Q: The target is a nucleotidyltransferase from Ignavibacteriales: MSTDTIKEKIEKNKPEIAEKFFVKEIGLFGSYVRNEQTPKSDLDVLVDFYKPIGWDVVDLQDYLQKLLGVKVDLVLKKGLIRNKKLWKLVKQEVLYV

The starting antibody Fv is: VH: DVQLQESGPSLVKPSQTLSLTCSVTGDSLFLPRWSWIRKFPGNRLEYMGYVRYNGNTNYNPSLKSRISITRDTSKNQYYLDLNSVTTEDTATYYCANGRFEYWGQGTLVTVSA VL: DIVLTQSPATLSVTPGNSVSLSCRASQSIEDVLHWYQQKSHESPRLLIKYADTRMSGIPSRFSGSGSGTDFTLSINSVETEDFGMYFCQQSETPSYTFGGGTKLEIK

A model of the two together, with the target as the first chain:
């Protein structure tokens, strides 16, 4: 599945993702953005929330996996920005939807 | 419009396995987890566990040796098995989605000799 | 497990008056606290999710507030249909837990 197709599916469902899961912003990074993905690659998804949703984040992960048909590695922006080296790398390549 | 319905026996003898079915209609992509909750006499609610769409489970540690939650996606059904019941398992049993937004009507199960 | 303590256990109110129900958590659960109503012979009904977000179809007289460990459900101008049990529930961590409930009854 191409990165453009993934973006289109997320974009079409973005209002429901925001409403149901309190998602403020959502973006792609990693191998799919760099066109280096293999059939075994996880899709790296960066999310930020209007408010924390606790353990219920498992529903967002499962929703995205069903929507996109690929394994999703869901990364929370607020946790990621505390790792300055990793955040710098992700920030440079992230493709916000 | 999601609807849930519990079914199963209303009377179970001590030491037997309590088995219940949750039937779900009006499926939704945003509902990937399904849960069981029970209410004891005296209005105490207890989370029992959930199953994810991929079959993975989470159980209340107090029940983990006795509980099994499974699913049959072809029937859109979710199952609770609670082994080795005692009279303390007498409760109204509810199925619900993972975030407890939709609930079945509940089924009273009495454990009695 | 995270213990949720609801108070009072019973609250008697004359319709038209306003009330507040308390839920306290044994450790911080941020905003990840939900409120349910259960009337006699009915299933629980989710009123407020994530401390302060009212579910669609819930009257505006219901509101939630709080964060961390202390949470409040407020009912402005109680109506006769509001009597019943109220439960809080946390989903910050599994195992999910419920409070012991507050019974709202007519004075």
């Amino acid at each position: 599945m191409s990165t453009d197709t993934i973006k289109e599916k997320i974009e079409k469902n973005k209002p429901e993702i925001a409403e149901k899961f309190f998602v403020k912003e959502i973006g792609l990074f990693g191998s799919y953005v760099r066109n280096e993905q293999t059939p075994k690659s996880d899709l790296d998804v960066l999310v930020d929330f209007y408010k924390p949703i606790g353990w219920d984040v498992v529903d967002l992960q499962d929703y995205l996996q069903k929507l996109l048909g690929v394994k999703v590695d869901l990364v929370l922006k607020k946790g990621l920005i505390r790792n300055k080296k990793l955040w710098k790398l992700v920030k440079q390549e992230v493709l916000y939807v | 419009d999601v609807q849930l319905q519990e079914s199963g026996p209303s009377l179970v003898k001590p030491s037997q396995t309590l088995s219940l079915t949750c039937s779900v209609t009006g499926d939704s992509l945003f509902l990937p987890r399904w849960s069981w909750i029970r209410k004891f006499p005296g209005n105490r609610l207890e989370y029992m566990g959930y199953v994810r769409y991929n079959g993975n489970t989470n159980y209340n540690p107090s029940l983990k040796s006795r509980i099994s939650i499974t699913r049959d996606t072809s029937k859109n059904q979710y199952y609770l098995d609670l082994n080795s019941v005692t009279t303390e398992d007498t409760a109204t049993y509810y199925c619900a989605n993972g975030r407890f937004e939709y609930w079945g009507q509940g089924t009273l199960v009495t454990v009695s000799a | 497990d995270i213990v949720l303590t609801q108070s009072p256990a019973t609250l008697s109110v004359t319709p038209g008056n306003s009330v507040s129900l308390s839920c306290r958590a044994s450790q911080s659960i941020e905003d990840v606290l939900h409120w349910y109503q259960q009337k006699s012979h009915e299933s629980p009904r989710l009123l407020i999710k994530y401390a302060d977000t009212r579910m669609s179809g819930i009257p505006s007289r219901f509101s939630g507030s709080g964060s961390g460990t202390d949470f409040t459900l407020s009912i402005n101008s109680v109506e006769t249909e509001d009597f019943g049990m109220y439960f809080c529930q946390q989903s910050e961590t599994p195992s999910y837990t419920f409070g012991g409930g507050t019974k709202l009854e007519i004075k």

A: Every structure and binding effect here comes from computation rather than measurement.

Q: Numbering each chain sequentially, with H: for heavy, L: for light and no prefix for the target, what do H:R99Q and L:D31E do?

A: In CDR-H3, H:R99 salt-bridges D59, hydrogen-bonds to the K20 backbone and touches F21 and D56. In CDR-L1, L:D31 rests against K51. The mutant comes out ahead in the prediction and becomes the incumbent. H:Q99 keeps only the D56 contact, while L:E31 grazes K51 and P52. These contacts don't explain the gain, and neither mutation can be credited alone.

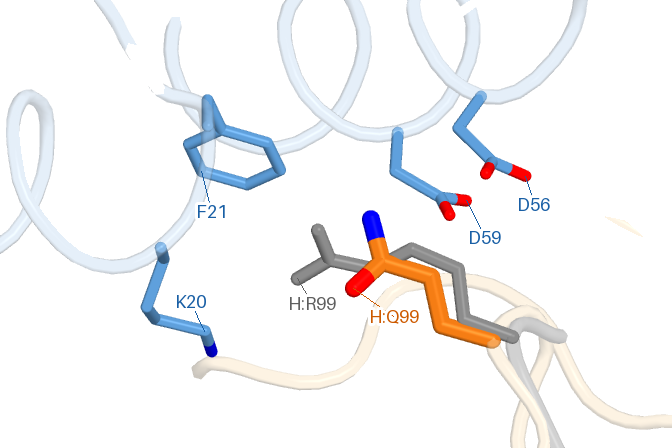
H:R99Q, old side chain gray and new orange, with target residues K20, F21, D56 and D59 in blue. Only one of the repeated predictions is pictured each time, with dashes for its possible hydrogen bonds; the discussion ignores those that don't recur across predictions.

Q: What about H:R33P with H:Q99L?

A: H:R33, in CDR-H1, salt-bridges D56 and D59 and touches V58; H:Q99 touches D56. Predicted binding is much weaker. Proline merely rests on D59, and although leucine reaches F21, D56 and D59, it probably cannot replace the lost charge pairing.

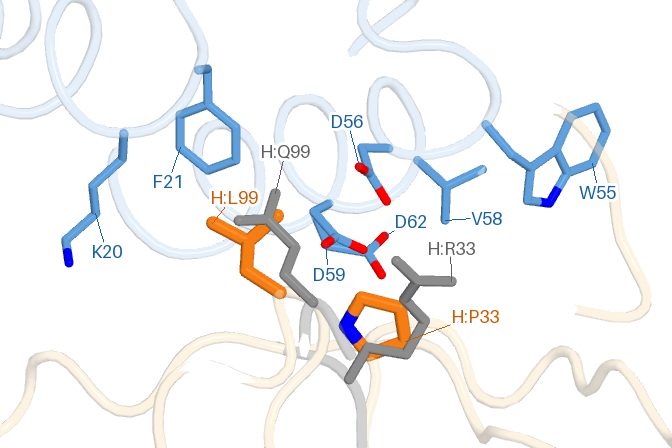
H:R33P and H:Q99L near F21, D56, V58 and D59.

Q: And H:Y50W with H:R52Y, in CDR-H2?

A: H:Y50 lies against W55 and hydrogen-bonds to it. H:R52 touches V58, hydrogen-bonds to Q61 and salt-bridges D62. This pair comes out far behind in the prediction. No reliable placement emerges, so it is only a guess that the larger rings fit poorly.

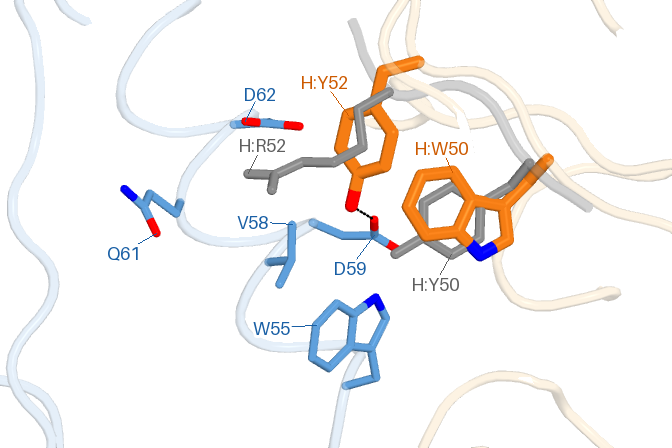
H:Y50W and H:R52Y with W55, V58, Q61 and D62.

Q: How does H:P32G fare with H:Q99R?

A: H:P32, in CDR-H1, sits against D59 and D62, and H:Q99 against D56. The combination is expected to hurt. Arginine regains the K20 backbone bond but not the D59 salt bridge. Glycine hardly reaches D59 or D62 and may loosen the loop.

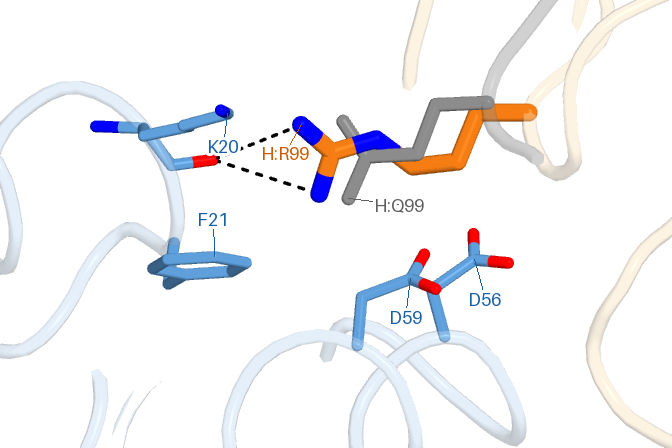
H:Q99R among K20, F21, D56 and D59.

Q: What happens with L:Y50D and L:S91I?

A: L:Y50, in CDR-L2, contacts F22, K51 and I53. L:S91, in CDR-L3, bonds backbone to backbone with W55, and both hydrogen-bond to D56. The mutant is far less likely to bind, by the model, and its pose is uncertain. Plausibly, the acidic D56 prefers hydroxyl partners to another acid and a hydrocarbon.

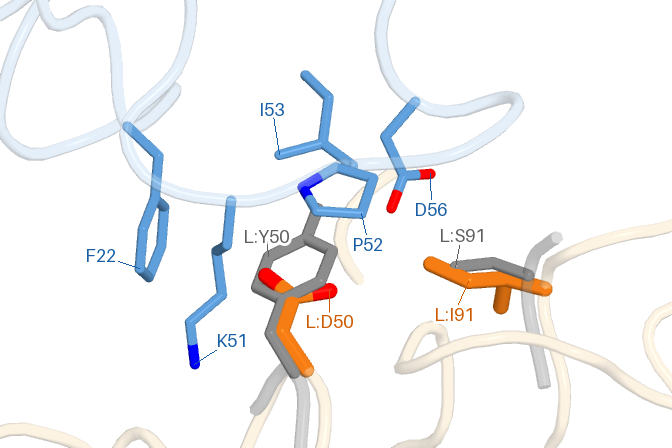
L:Y50D and L:S91I overlaid on the incumbent's pose, with F22, K51, I53 and D56.

Q: And H:R33L with H:R52M?

A: H:R33 pairs with D56 and D59, and H:R52 with D62. Replacing them is predicted to impair binding. Leucine touches V58 and D59, and methionine touches D62, but the salt bridges vanish, suggesting that this acidic helix wants positive charge as well as packing.

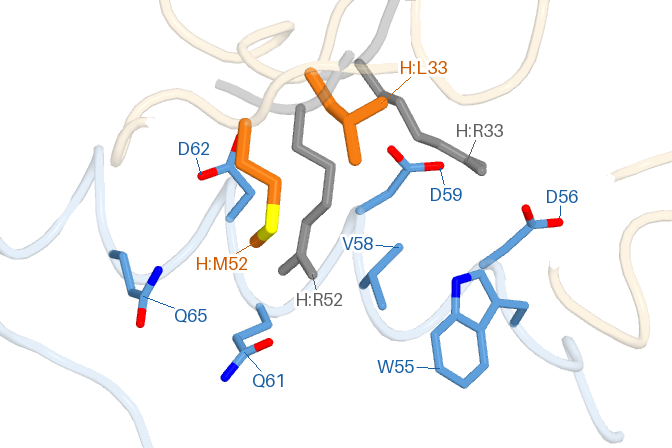
H:R33L and H:R52M facing D56, V58, D59 and D62.

Q: What does H:Y53E do alone?

A: H:Y53, in CDR-H2, leans on K66. Predicted binding is about the same, so the incumbent stays. Glutamate salt-bridges K66, apparently an even trade for the ring's packing.

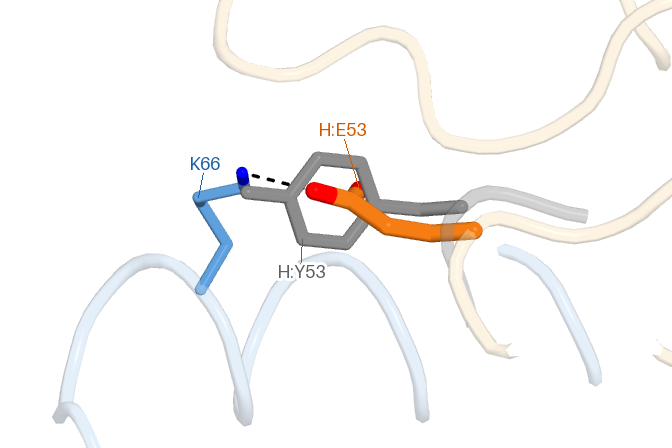
H:Y53E beside K66.

Q: And H:S28T, in CDR-H1?

A: The serine has no lasting target contact. The mutant comes out level in the prediction and isn't kept. Threonine only brushes K66, and added packing by H:L29 and H:Y53 seems to count for little.

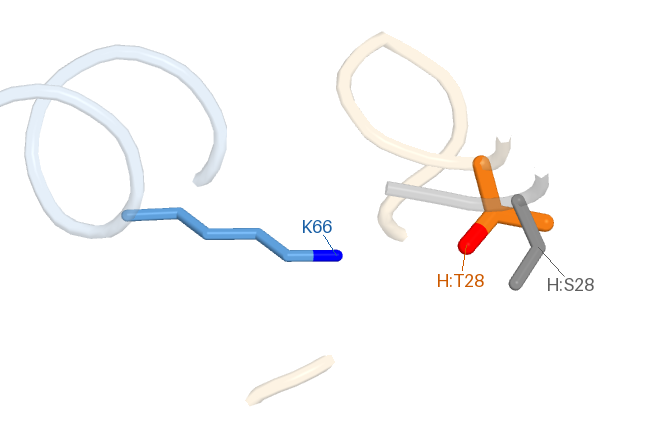
H:S28T near K66.

Q: What about H:Y50R with L:Y50I?

A: H:Y50 hydrogen-bonds to W55, while L:Y50 bonds to D56 and covers F22, K51 and I53. The pair is expected to hurt badly. Arginine finds no stable contact, and isoleucine retains only F22 and K51. The bonds from L:S91 to D56 and L:E92 to W55 also disappear, so the tyrosines may support this whole patch.

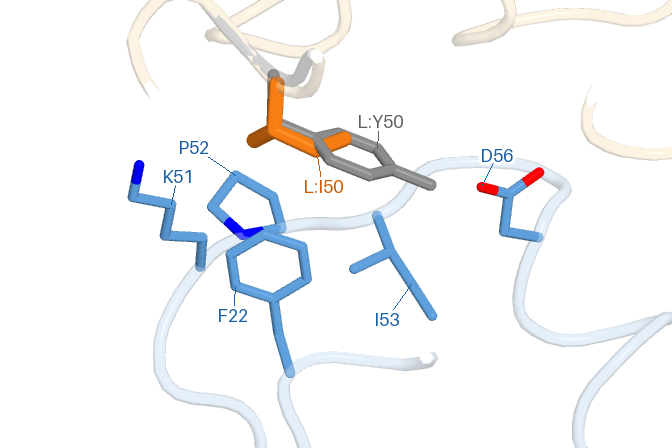
L:Y50I with F22, K51, I53 and D56.

Q: How about H:P32V with H:Y53E?

A: The proline touches D59 and D62, the tyrosine K66. Together the mutations are predicted to improve binding, making this the incumbent. Valine keeps proline's partners, glutamate salt-bridges K66, and H:L29 and H:F30 gain packing. Since H:Y53E alone changes little, valine probably matters, by itself or in combination, perhaps by letting CDR-H1 settle closer.

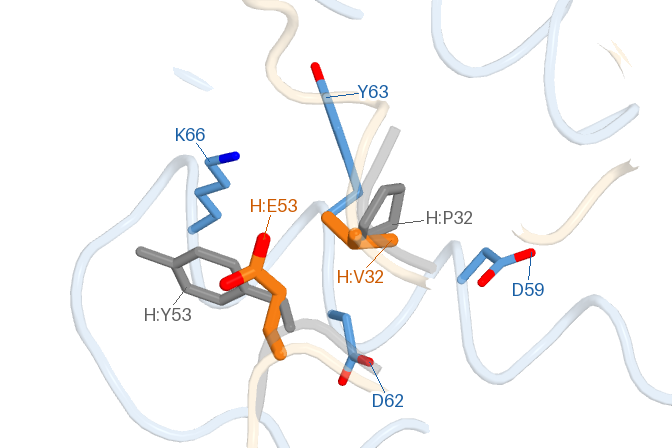
H:P32V and H:Y53E along D59, D62, Y63 and K66.

Q: What do H:L29F and L:S91Y do?

A: H:L29, in CDR-H1, lies on Y63 and K66; L:S91 bonds to D56 and the W55 backbone. Predicted binding is far weaker. Phenylalanine adds L67 and tyrosine still bonds to D56, but both L:Y91 and L:E92 lack the backbone bond to W55. A bulky ring may be displacing CDR-L3, though neither mutation is isolated.

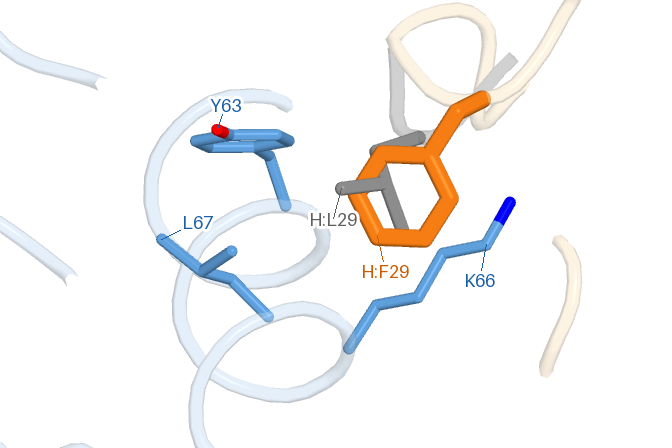
H:L29F against Y63, K66 and L67.

Q: And H:N56D with L:E92Y?

A: H:N56, in CDR-H2, makes no consistent contact, and L:E92, in CDR-L3, bonds to the W55 backbone. The prediction hardly moves, and the incumbent stands. H:D56 also finds no partner, while L:Y92 keeps the bond, presumably because it uses the main chain.

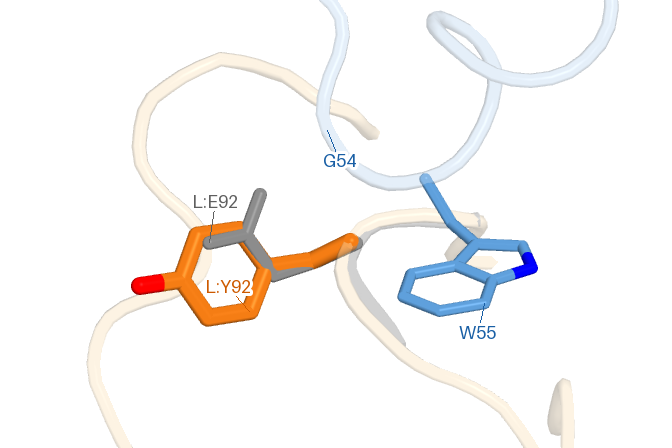
L:E92Y beside G54 and W55.

Q: What about L:Y96S?

A: This CDR-L3 tyrosine rests against W55. The mutation is expected to help and joins the incumbent. Serine makes no lasting target contact, so the contacts leave the gain unexplained.

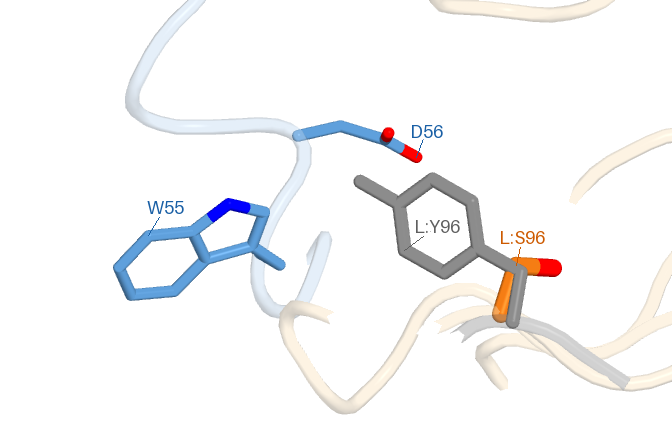
L:Y96S near W55 and D56.

Q: How do H:R33E and L:E92F fare?

A: H:R33 salt-bridges D56 and D59, and L:E92 holds the W55 backbone. By the model, this mutant is much less likely to bind. Phenylalanine preserves the backbone bond, but H:E33 puts negative charge beside D59, and H:Y50 loses W55. Charge reversal is the likelier cause, given that the similar L:E92Y appears tolerated.

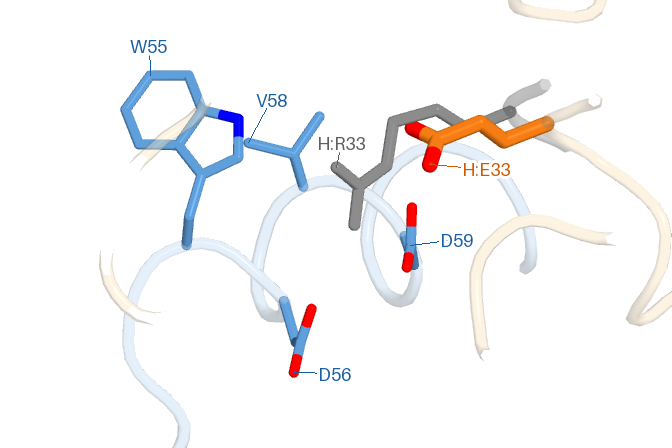
H:R33E facing W55, D56, V58 and D59.

Q: And H:F30W with H:V32R?

A: In CDR-H1, H:F30 nestles among E16, K20, F21 and Y63, and H:V32 touches D59 and D62. Predicted binding is essentially unchanged, so neither is adopted. Tryptophan keeps K20 and Y63, while arginine touches D62 and the like-charged K66. New contacts elsewhere, including H:R52 with Q61, may offset the losses.

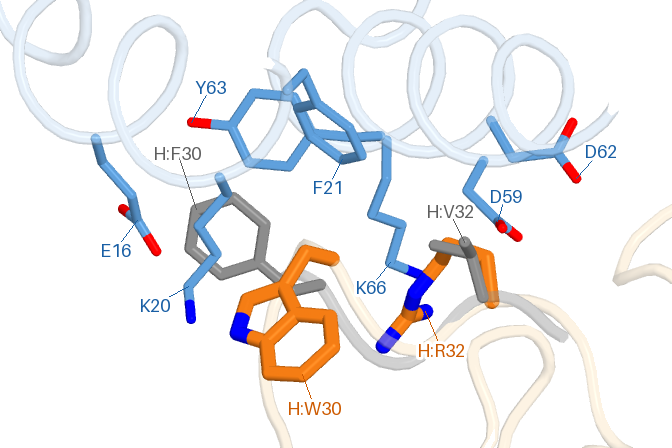
H:F30W and H:V32R with K20, F21, D62, Y63 and K66.

Q: What happens with H:V32T and H:R52I?

A: The valine contacts D59 and D62; the arginine touches V58 and salt-bridges D62. The mutant comes out behind in the prediction. Threonine keeps only D62, and isoleucine just skims V58. Losing the salt bridge is a likely cause, consistent with the other H:R52 replacements.

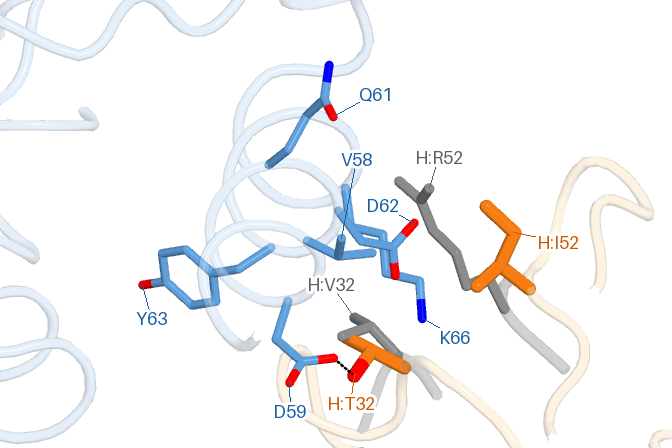
H:V32T and H:R52I near V58, D59 and D62.

Q: And H:S28L with H:Y50F?

A: H:S28 now makes a backbone hydrogen bond to K66, and H:Y50 both touches and hydrogen-bonds to W55. The pair is predicted to impair binding. Leucine keeps the backbone bond, whereas phenylalanine lies on W55 without bonding. The missing hydroxyl may be responsible, though some packing against V58 and K66 goes too.

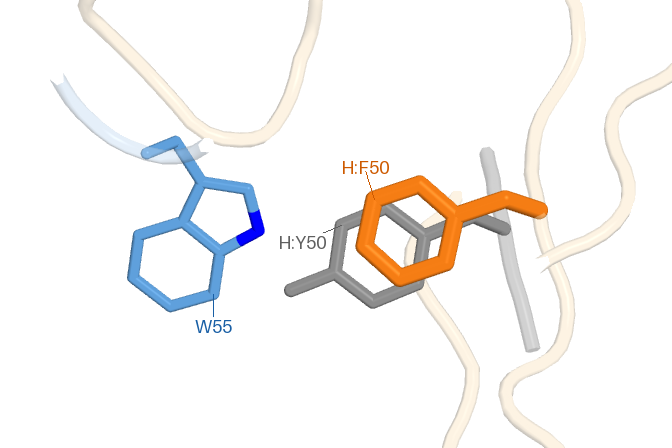
H:Y50F beside W55.

Q: Which design leads overall?

A: The one carrying H:P32V, H:Y53E, H:R99Q, L:D31E and L:Y96S. It comes out far ahead of the start in the prediction, with a confidently modelled interface: VH: DVQLQESGPSLVKPSQTLSLTCSVTGDSLFLVRWSWIRKFPGNRLEYMGYVRENGNTNYNPSLKSRISITRDTSKNQYYLDLNSVTTEDTATYYCANGQFEYWGQGTLVTVSA VL: DIVLTQSPATLSVTPGNSVSLSCRASQSIEEVLHWYQQKSHESPRLLIKYADTRMSGIPSRFSGSGSGTDFTLSINSVETEDFGMYFCQQSETPSSTFGGGTKLEIK

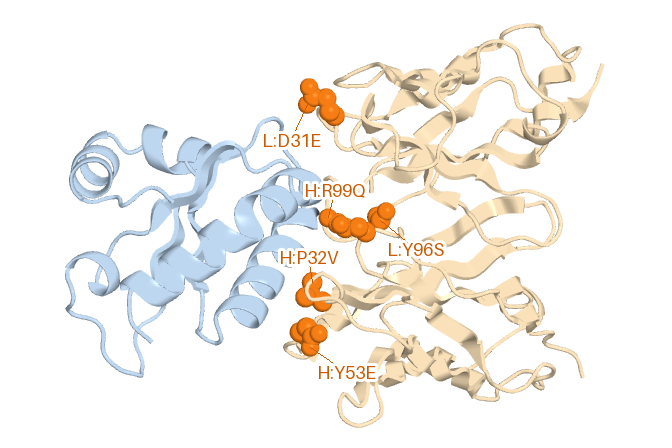
The final complex, target pale blue and binder pale orange, with the mutated side chains as orange spheres.

Q: What does this target want from a binder?

A: The predictions favor positive charge against the acidic helix, with H:R33 meeting D56 and D59, and H:R52 meeting D62. They favor tyrosines that both pack and hydrogen-bond: H:Y50 at W55, and L:Y50 across F22, I53 and D56. Small, polar L:S91 suits the approach to the W55 backbone, while neighboring L:E92 seems able to tolerate a ring. Hydrophobic H:L29 and H:F30 cover the surface around Y63, H:V32 is preferred beside D59 and D62, and serine does better than tyrosine at L:96.

They disfavor removing those arginines or tyrosines, placing acids near D56 or D59, and adding bulk at L:91. Most of these preferences are inferred from paired mutations, so each position's share remains uncertain.